# Binding a charged loop and its nonpolar neighbors

How could one small protein satisfy both a charged loop and a patch of nonpolar side chains? Charges need water or a partner, whereas nonpolar surfaces favor close-fitting cover. A site on a CHY-type domain-containing protein posed both demands to an 84-residue helical minibinder. All structures and binding effects here were computed rather than measured, and they may be mistaken.

The target sequence: MKSVHGVPVYGVDLDAETRCAHYDSDRDVVALRFGCCDSYYACHACHEAVTDHEAQVWPRSRFDEAAVLCGVCGATLTPEAYFDAANRCPACDAAFNPGCRAHRDRYFETE

The starting binder: GIQRIVDFIENAPADDMDDVLDRVLNEIARLMGQFSESEYPRLTDAAVDALERRFRRRFGRPPSAEDQRFFERARKEIHNVLHF

The predicted pose of the binder on its target:
């Protein structure tokens, strides 16, 4: 566990901006909240590495809650705010890895 | 296919190579559903090669050792888009 802007984040070899052992490029600064354990992880591989259960996506019934953390500035976003932000943080303008939004069904319940 | 991404890289309307890379990453993410995972290495190589050709046109010279850091970063970022 690493505290990132006051938010607990789990994963492997985390840096101060939520990069991890699996994804450590400049844009890999997003952590995602998982429905199974209600916690932020740096990526799906981090969740698999540090837990003993299958990942469950963030459920649509909780889309009114924040589920995405910007590791650069600490802003937390609802899934819809994240999807609408065009792969940039709406608070600090940090560039996000567009693969996270492109793989949304890995992290969020989709219709 | 892959040639569409190569053409996009060659023709993207940006002067700064970091802006070109940003556009490339977003376009790869947009189109990635059209490719199988077995195609990802070929796609990545083609995209990096296209970025290098664009670099050569913009600067009129081959990349120096320092310039290679950009292409190493680009390759990693493309990989991370495809696999995240």
């Amino acid at each position: 566990m690493k505290s990132v802007h006051g938010v607990p984040v789990y994963g492997v070899d985390l840096d101060a901006e939520t990069r991890c052992a699996h994804y450590d490029s400049d844009r890999d600064v997003v952590a995602l909240r998982f429905g199974c354990c209600d916690s932020y992880y740096a990526c799906h591989a981090c969740h698999e590495a540090v837990t003993d259960h299958e990942a469950q996506v963030w459920p649509r019934s909780r889309f009114d809650e924040a589920a995405v953390l910007c590791g650069v500035c600490g802003a937390t976003l609802t899934p819809e705010a994240y999807f609408d932000a065009a792969n940039r943080c709406p608070a600090c303008d940090a560039a996000f890895n567009p693969g996270c939004r492109a793989h949304r069904d890995r992290y969020f319940e989709t219709e | 296919g892959i040639q569409r991404i190569v053409d996009f890289i060659e023709n993207a309307p940006a002067d700064d190579m970091d802006d070109v890379l940003d556009r490339v990453l977003n376009e790869i993410a947009r189109l990635m559903g059209q490719f199988s995972e077995s195609e990802y290495p070929r796609l990545t190589d083609a995209a990096v090669d296209a970025l290098e050709r664009r670099f050569r046109r913009r600067f009129g010279r081959p990349p120096s050792a320092e310039d290679q850091r950009f292409f190493e970063r680009a390759r990693k970022e493309i990989h991370n888009v495809l696999h995240f």

The binder's second and fourth helices faced the target loop around Arg27 and the target helix around Pro98. Each trial changed the template, meaning the best binder so far.

## The charged loop and the terminal pocket

The first trial was Asp22Met + Glu77Trp. Both original acids formed salt bridges with target Arg27, and Glu77 also lay against target Ser25. Predicted binding was greatly reduced, and no reliable complex emerged. Bulky nonpolar groups may have suited this loop poorly, though neither change was isolated.

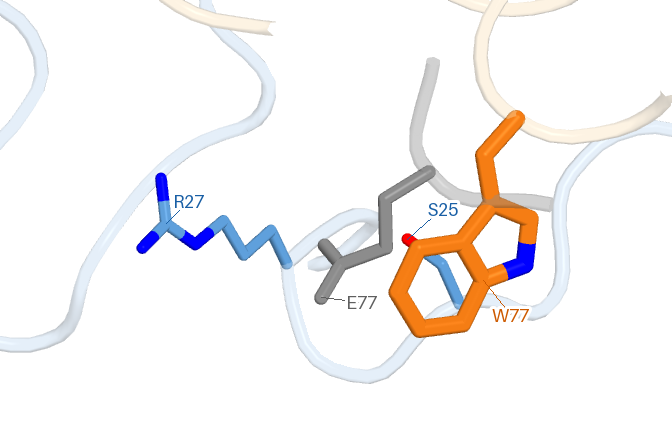
Glu77Trp beside target Ser25 and Arg27, with the old side chain gray, the new one orange and target residues blue. Here and below, any dashes link polar atoms that lie close in one sampled model; the discussion ignores those that don't recur across predictions.

Next came Ala29Val + Arg73Thr + Phe84Tyr. Ala29 touched target Pro98, Arg73 had no lasting partner, and the terminal Phe84 occupied a pocket of target Tyr23, Leu32, Cys43, Gly99, Cys100 and Tyr107. The variant ranked far lower and could not be placed with confidence. Burying a hydroxyl or crowding the proline might have been responsible.

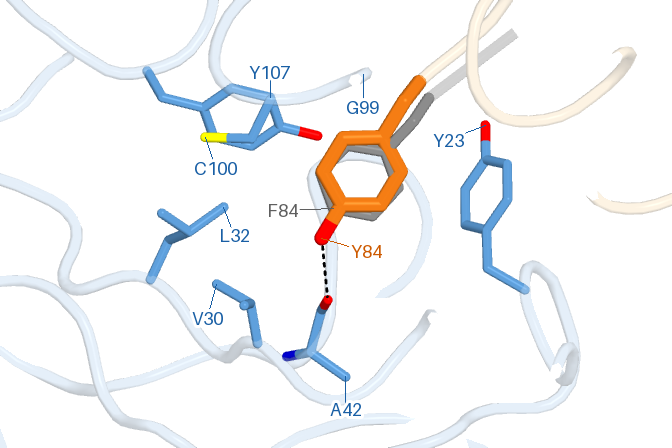
Phe84Tyr among target Tyr23, Leu32, Cys100 and Tyr107.

Met32Phe + Val81Ile + Phe84Asp altered that pocket residue, the methionine against target Ala102 and His103, and the valine on target Pro98. This was predicted to be severely damaging, leaving no dependable binding geometry. A charge in a nonpolar pocket was one plausible cost, and extra bulk another.

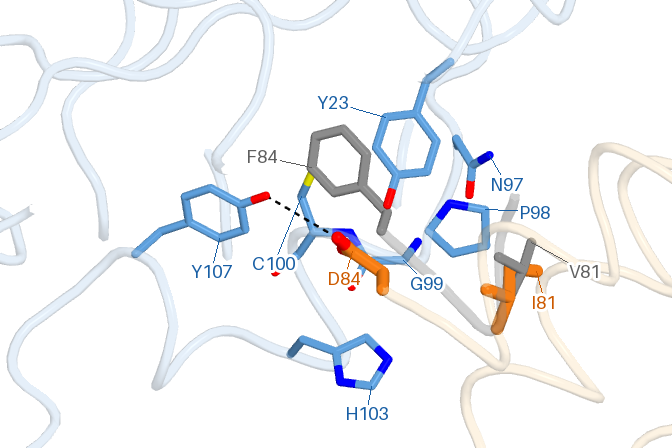
Phe84Asp and Val81Ile near target Tyr23, Pro98 and Cys100.

Leu25Val + Glu77Asp shortened two side chains that rested on target Arg27. Predicted binding was essentially unchanged. Asp77 kept the salt bridge but lost its packing, while Val25 touched target Pro98 as well as Arg27, perhaps compensating.

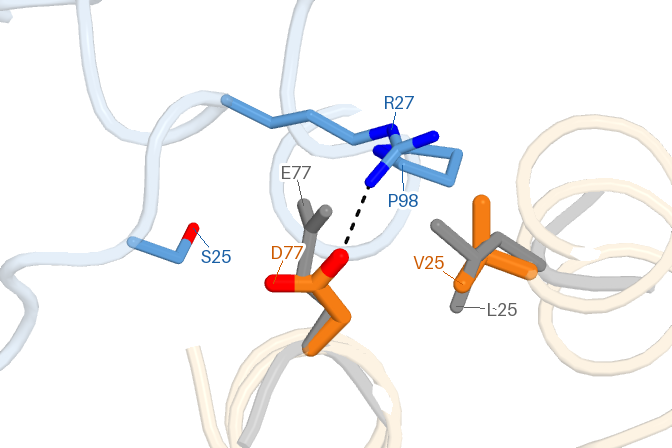
Glu77Asp and Leu25Val with target Ser25, Arg27 and Pro98.

Leu25Phe + Phe84Val enlarged the residue on target Arg27 and shrank the one in the pocket. The pair was predicted to be tolerated, without displacing the template. Val84 retained target Tyr23, Gly99 and Cys100, Phe25 reached target Pro98, and binder Asn80 gained a hydrogen bond to target Ser25. Filling the whole pocket appeared optional.

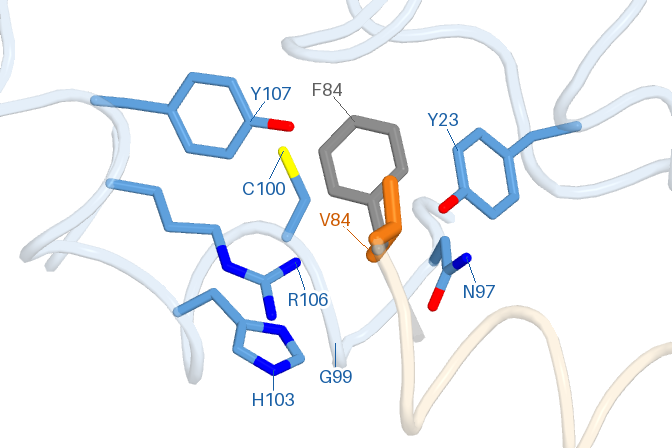
Phe84Val with target Tyr23, Gly99, Cys100 and Tyr107.

Glu77Tyr, on its own, replaced an acid paired with target Arg27. It ranked about level with the template and was not kept. The tyrosine leaned on target Ser25 and hydrogen-bonded to target Asp26, which may have offset the lost salt bridge.

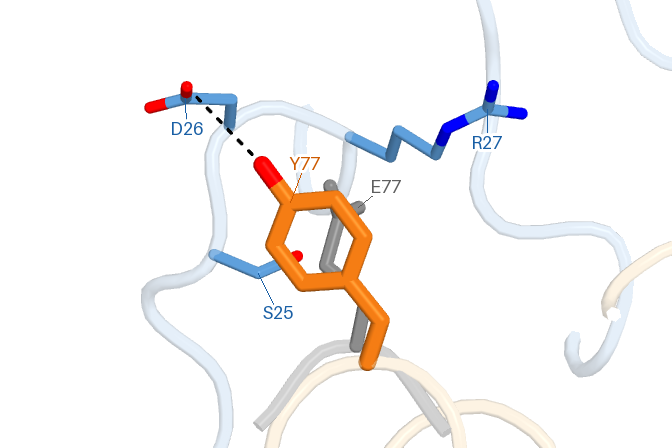
Glu77Tyr beside target Ser25, Asp26 and Arg27.

Leu25Gln + Phe84Leu returned to the leucine on target Arg27 and the ring in the pocket. Predicted binding was sharply reduced, with no convincing arrangement of the chains. Since valine had been tolerated at the terminus, I would suspect glutamine's polarity or leucine's shape before the loss of the ring.

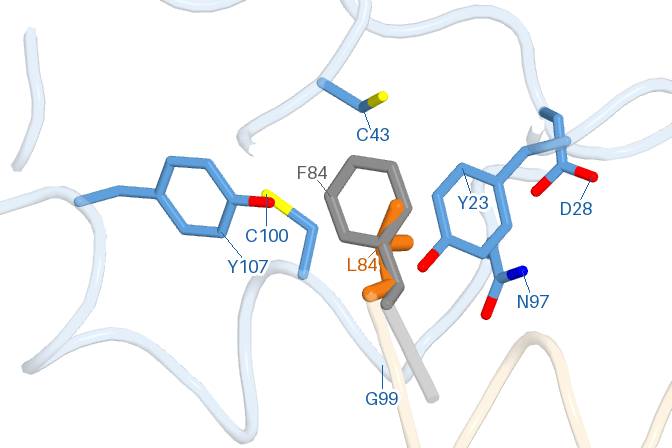
Phe84Leu among target Tyr23, Cys43, Cys100 and Tyr107.

## Outside the interface and at its center

Ala12Asp + Phe59Arg put charges at positions with no persistent target contact. Predicted binding was about the same, and the template stayed. Neither new residue engaged the target, which probably explained the indifference.

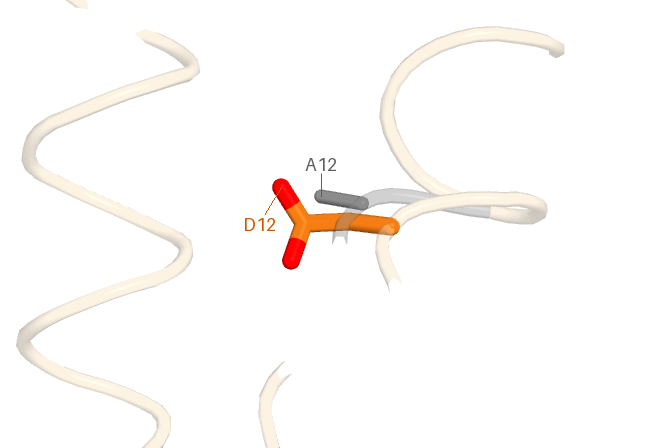
Ala12Asp, with no target residue near enough to draw.

Met32Asn + Asn80Val + Val81Gln swapped polar and nonpolar character. Met32 and Val81 lay along the target helix, while Asn80 touched target Tyr23, hydrogen-bonded to target Asp28 and made a backbone hydrogen bond with target Asn97. The design ranked far lower, and its placement was uncertain. Any of these swaps could have spoiled the chemical match.

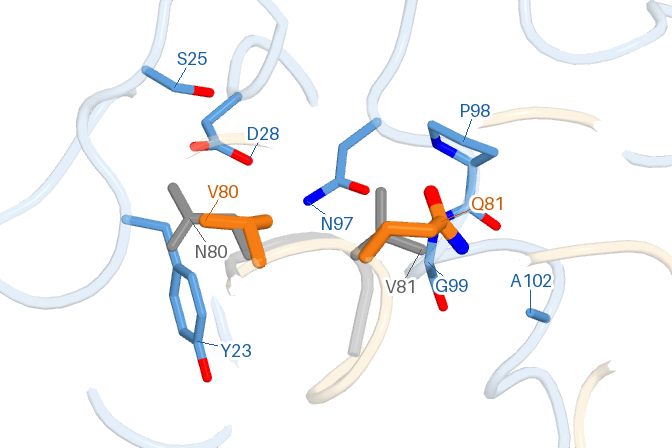
Asn80Val and Val81Gln, overlaid on the template's pose, near target Tyr23, Asp28, Asn97 and Pro98.

## Around target Arg27 and along the target helix

Asp22Asn + Glu77Leu neutralized both acids paired with target Arg27. Predicted binding was improved, and this became the template. Asn22 hydrogen-bonded to that arginine, Leu77 packed against it and target Ser25, and binder Arg73 gained a salt bridge to target Asp26. Leucine may have suited the arginine's hydrocarbon stretch, and shedding negative charge may have helped beside a mostly acidic loop.

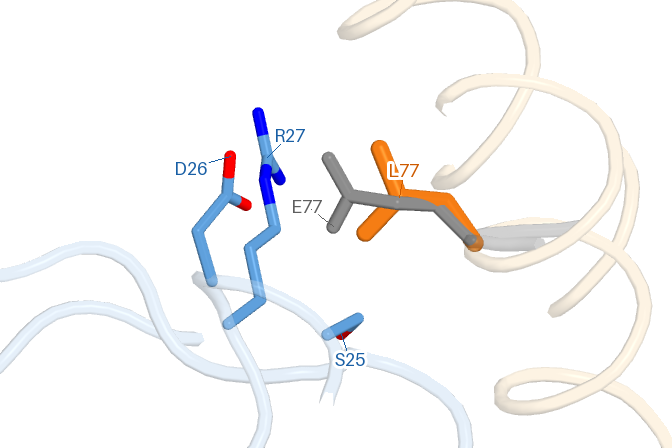
Glu77Leu beside target Ser25, Asp26 and Arg27.

Val81Phe enlarged a residue that now sat on target Pro98 and Gly99. This single change was predicted to be highly damaging. No credible complex remained, suggesting that there was too little room for a ring against the target helix.

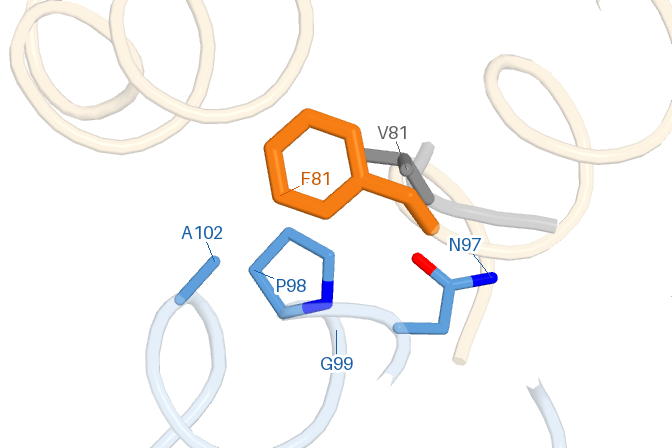
Val81Phe with target Asn97, Pro98, Gly99 and Ala102.

Asn22Arg + Met32Glu replaced the hydrogen-bond partner of target Arg27 and the methionine on target His103. The result ranked much lower. Glu32 still touched the histidine and added a hydrogen bond, but Arg22 only grazed the arginine. Repulsion between like charges, or the cost of stripping water from glutamate, could have outweighed that bond.

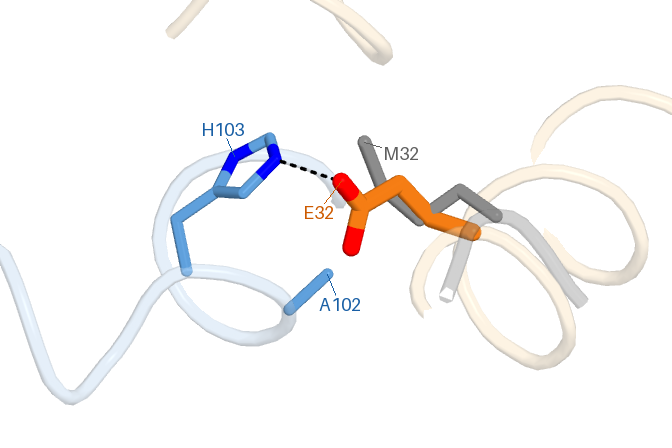
Met32Glu beside target Ala102 and His103.

In Gly1Pro + Asn26Gln + Leu77Glu, the glycine had no regular contact, the asparagine brushed target Asn87 and Pro98, and the leucine covered target Ser25 and Arg27. Predicted binding was reduced. Gln26 hydrogen-bonded to target Asn87 and Glu77 recovered its salt bridge, but binder Arg73 lost its bridge to target Asp26, and binder Asn80 its packing on target Asp28. Those indirect losses may have exceeded the gains.

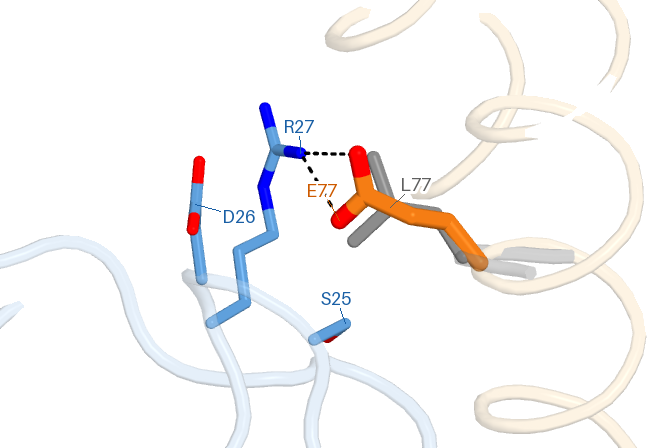
Leu77Glu with target Ser25, Asp26 and Arg27.

Val6Ile + Asn22Asp + His83Arg followed. Val6 lacked a stable target contact, Asn22 bonded to target Arg27, and His83 rested on target Tyr23, with backbone hydrogen bonds to it and target Arg106. The combination was predicted to be advantageous and was carried forward. Asp22 restored the salt bridge, Arg83 preserved the histidine's contacts, Ile6 stayed uninvolved, and binder Val81 lost touch with target Gly99. The bridge was a plausible contributor, though it was not tested alone.

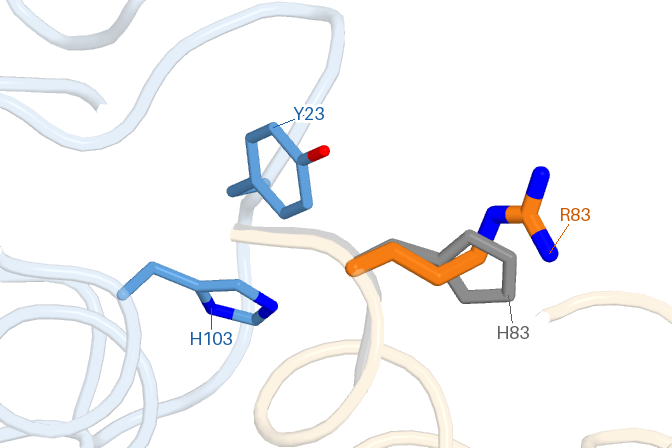
His83Arg near target Tyr23 and His103.

## The binder's fourth helix and its tip

Arg73Leu + Lys76Arg + Val81Phe changed the salt-bridge partners of target Asp26 and Asp24, along with the valine on target Pro98. Predicted binding was heavily reduced, and the binder found no well-defined position. Phe81 had been damaging by itself, so it may have sufficed here.

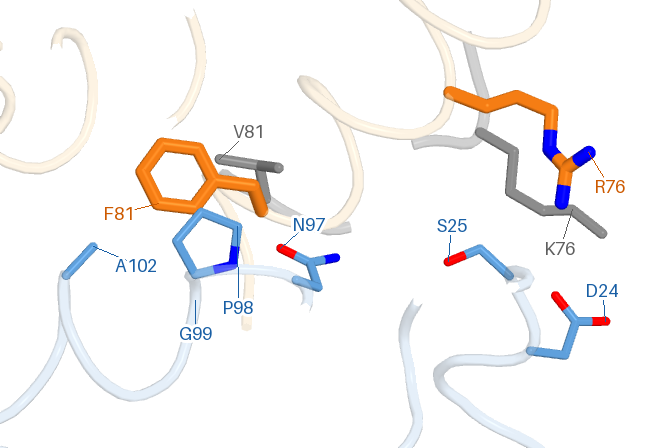
Val81Phe and Lys76Arg with target Asp24, Ser25, Pro98 and Gly99.

Phe84Val, now alone, removed the ring that reached target Leu32, Cys43 and Tyr107. It ranked higher and became the template. Val84 sat against target Tyr23, Gly99 and Cys100. It kept the backbone hydrogen bond to target Arg106 and exchanged the one to target Tyr107 for one to target His103. The smaller residue perhaps let the chain end settle better. Its earlier neutral showing had involved a different template and a companion change.

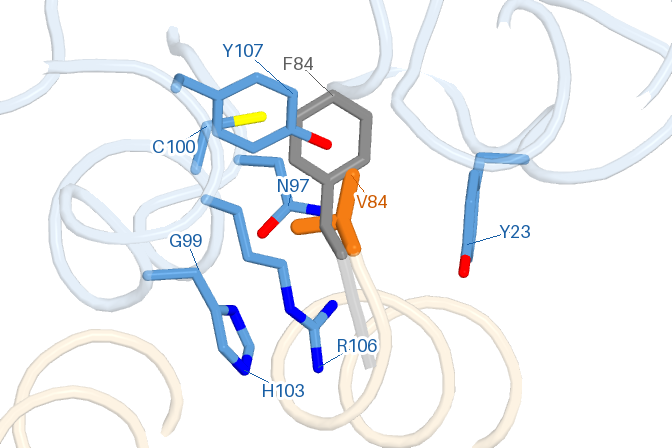
Phe84Val among target Tyr23, Gly99, Cys100, His103 and Arg106.

Arg73Leu + Val81Pro altered the contacts with target Asp26 and Pro98. The pair was predicted to be very damaging and gave no trustworthy complex. Proline, lacking a backbone amide hydrogen, may have distorted the helix, while leucine could not have kept the salt bridge.

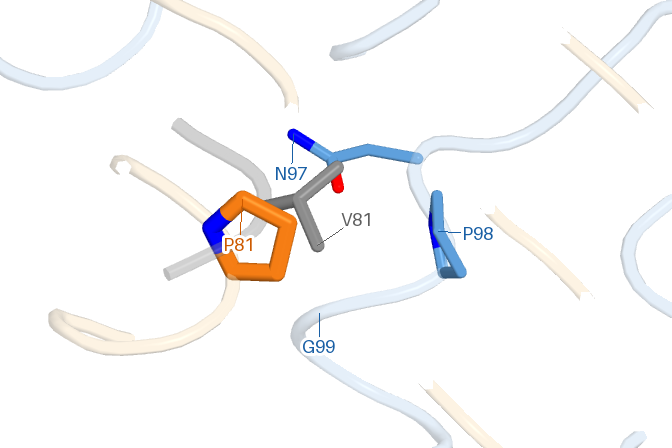
Val81Pro beside target Asn97, Pro98 and Gly99.

Arg73Trp + Val84Phe replaced the partner of target Asp26 and the valine in the pocket. It ranked far below the template. Phe84 refilled the pocket, but Trp73 scarcely reached the aspartate. The lost salt bridge probably compounded the return to a less favored terminal residue.

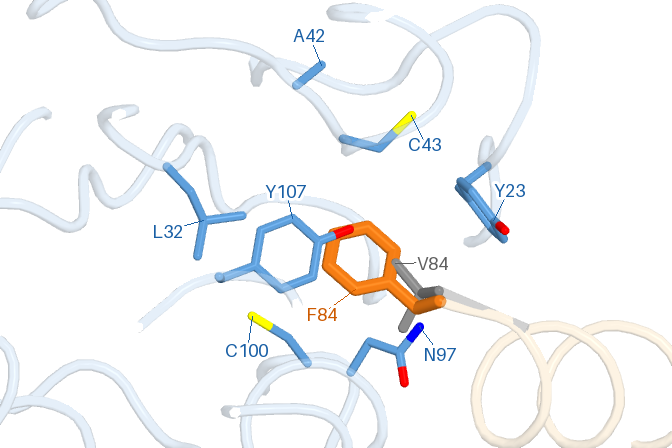
Val84Phe among target Tyr23, Leu32, Cys43 and Tyr107.

## The interface as a whole

The best design carried Val6Ile + Glu77Leu + His83Arg + Phe84Val. It ranked far higher than the start, with a confidently predicted interface.

Its sequence: GIQRIIDFIENAPADDMDDVLDRVLNEIARLMGQFSESEYPRLTDAAVDALERRFRRRFGRPPSAEDQRFFERARKLIHNVLRV

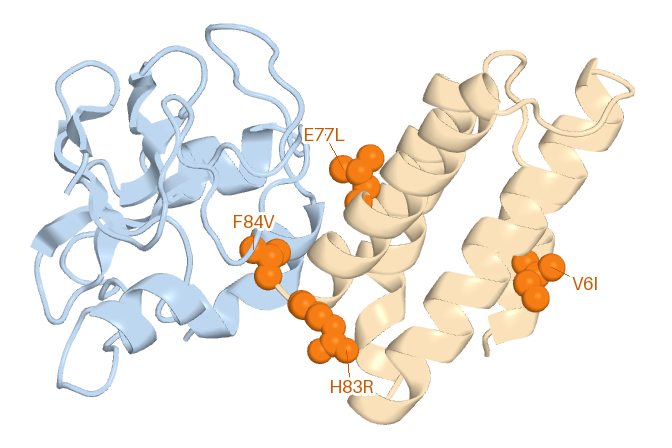
The final complex, with the target pale blue, the binder pale orange and side chains that differ from the start as orange spheres.

What did this target want? Along its charged loop, the predictions favored an acid at binder position 22 for target Arg27, bases at 73 and 76 for target Asp26 and Asp24, and leucine at 77. Facing the target helix, they favored keeping binder positions 25, 29, 32 and 81 nonpolar, with a compact valine at 81. Binder Asn80 and the backbone of residues 82 to 84 supplied hydrogen bonds, and valine was preferred to phenylalanine at the tip despite touching less of the pocket.

The clearest thing to avoid was an aromatic ring at binder position 81. With less certainty, because the changes came in combinations, the predictions also disfavored proline there, a positive charge at 22, a polar residue at 32 or 84, and the loss of binder Arg73 or Asn80.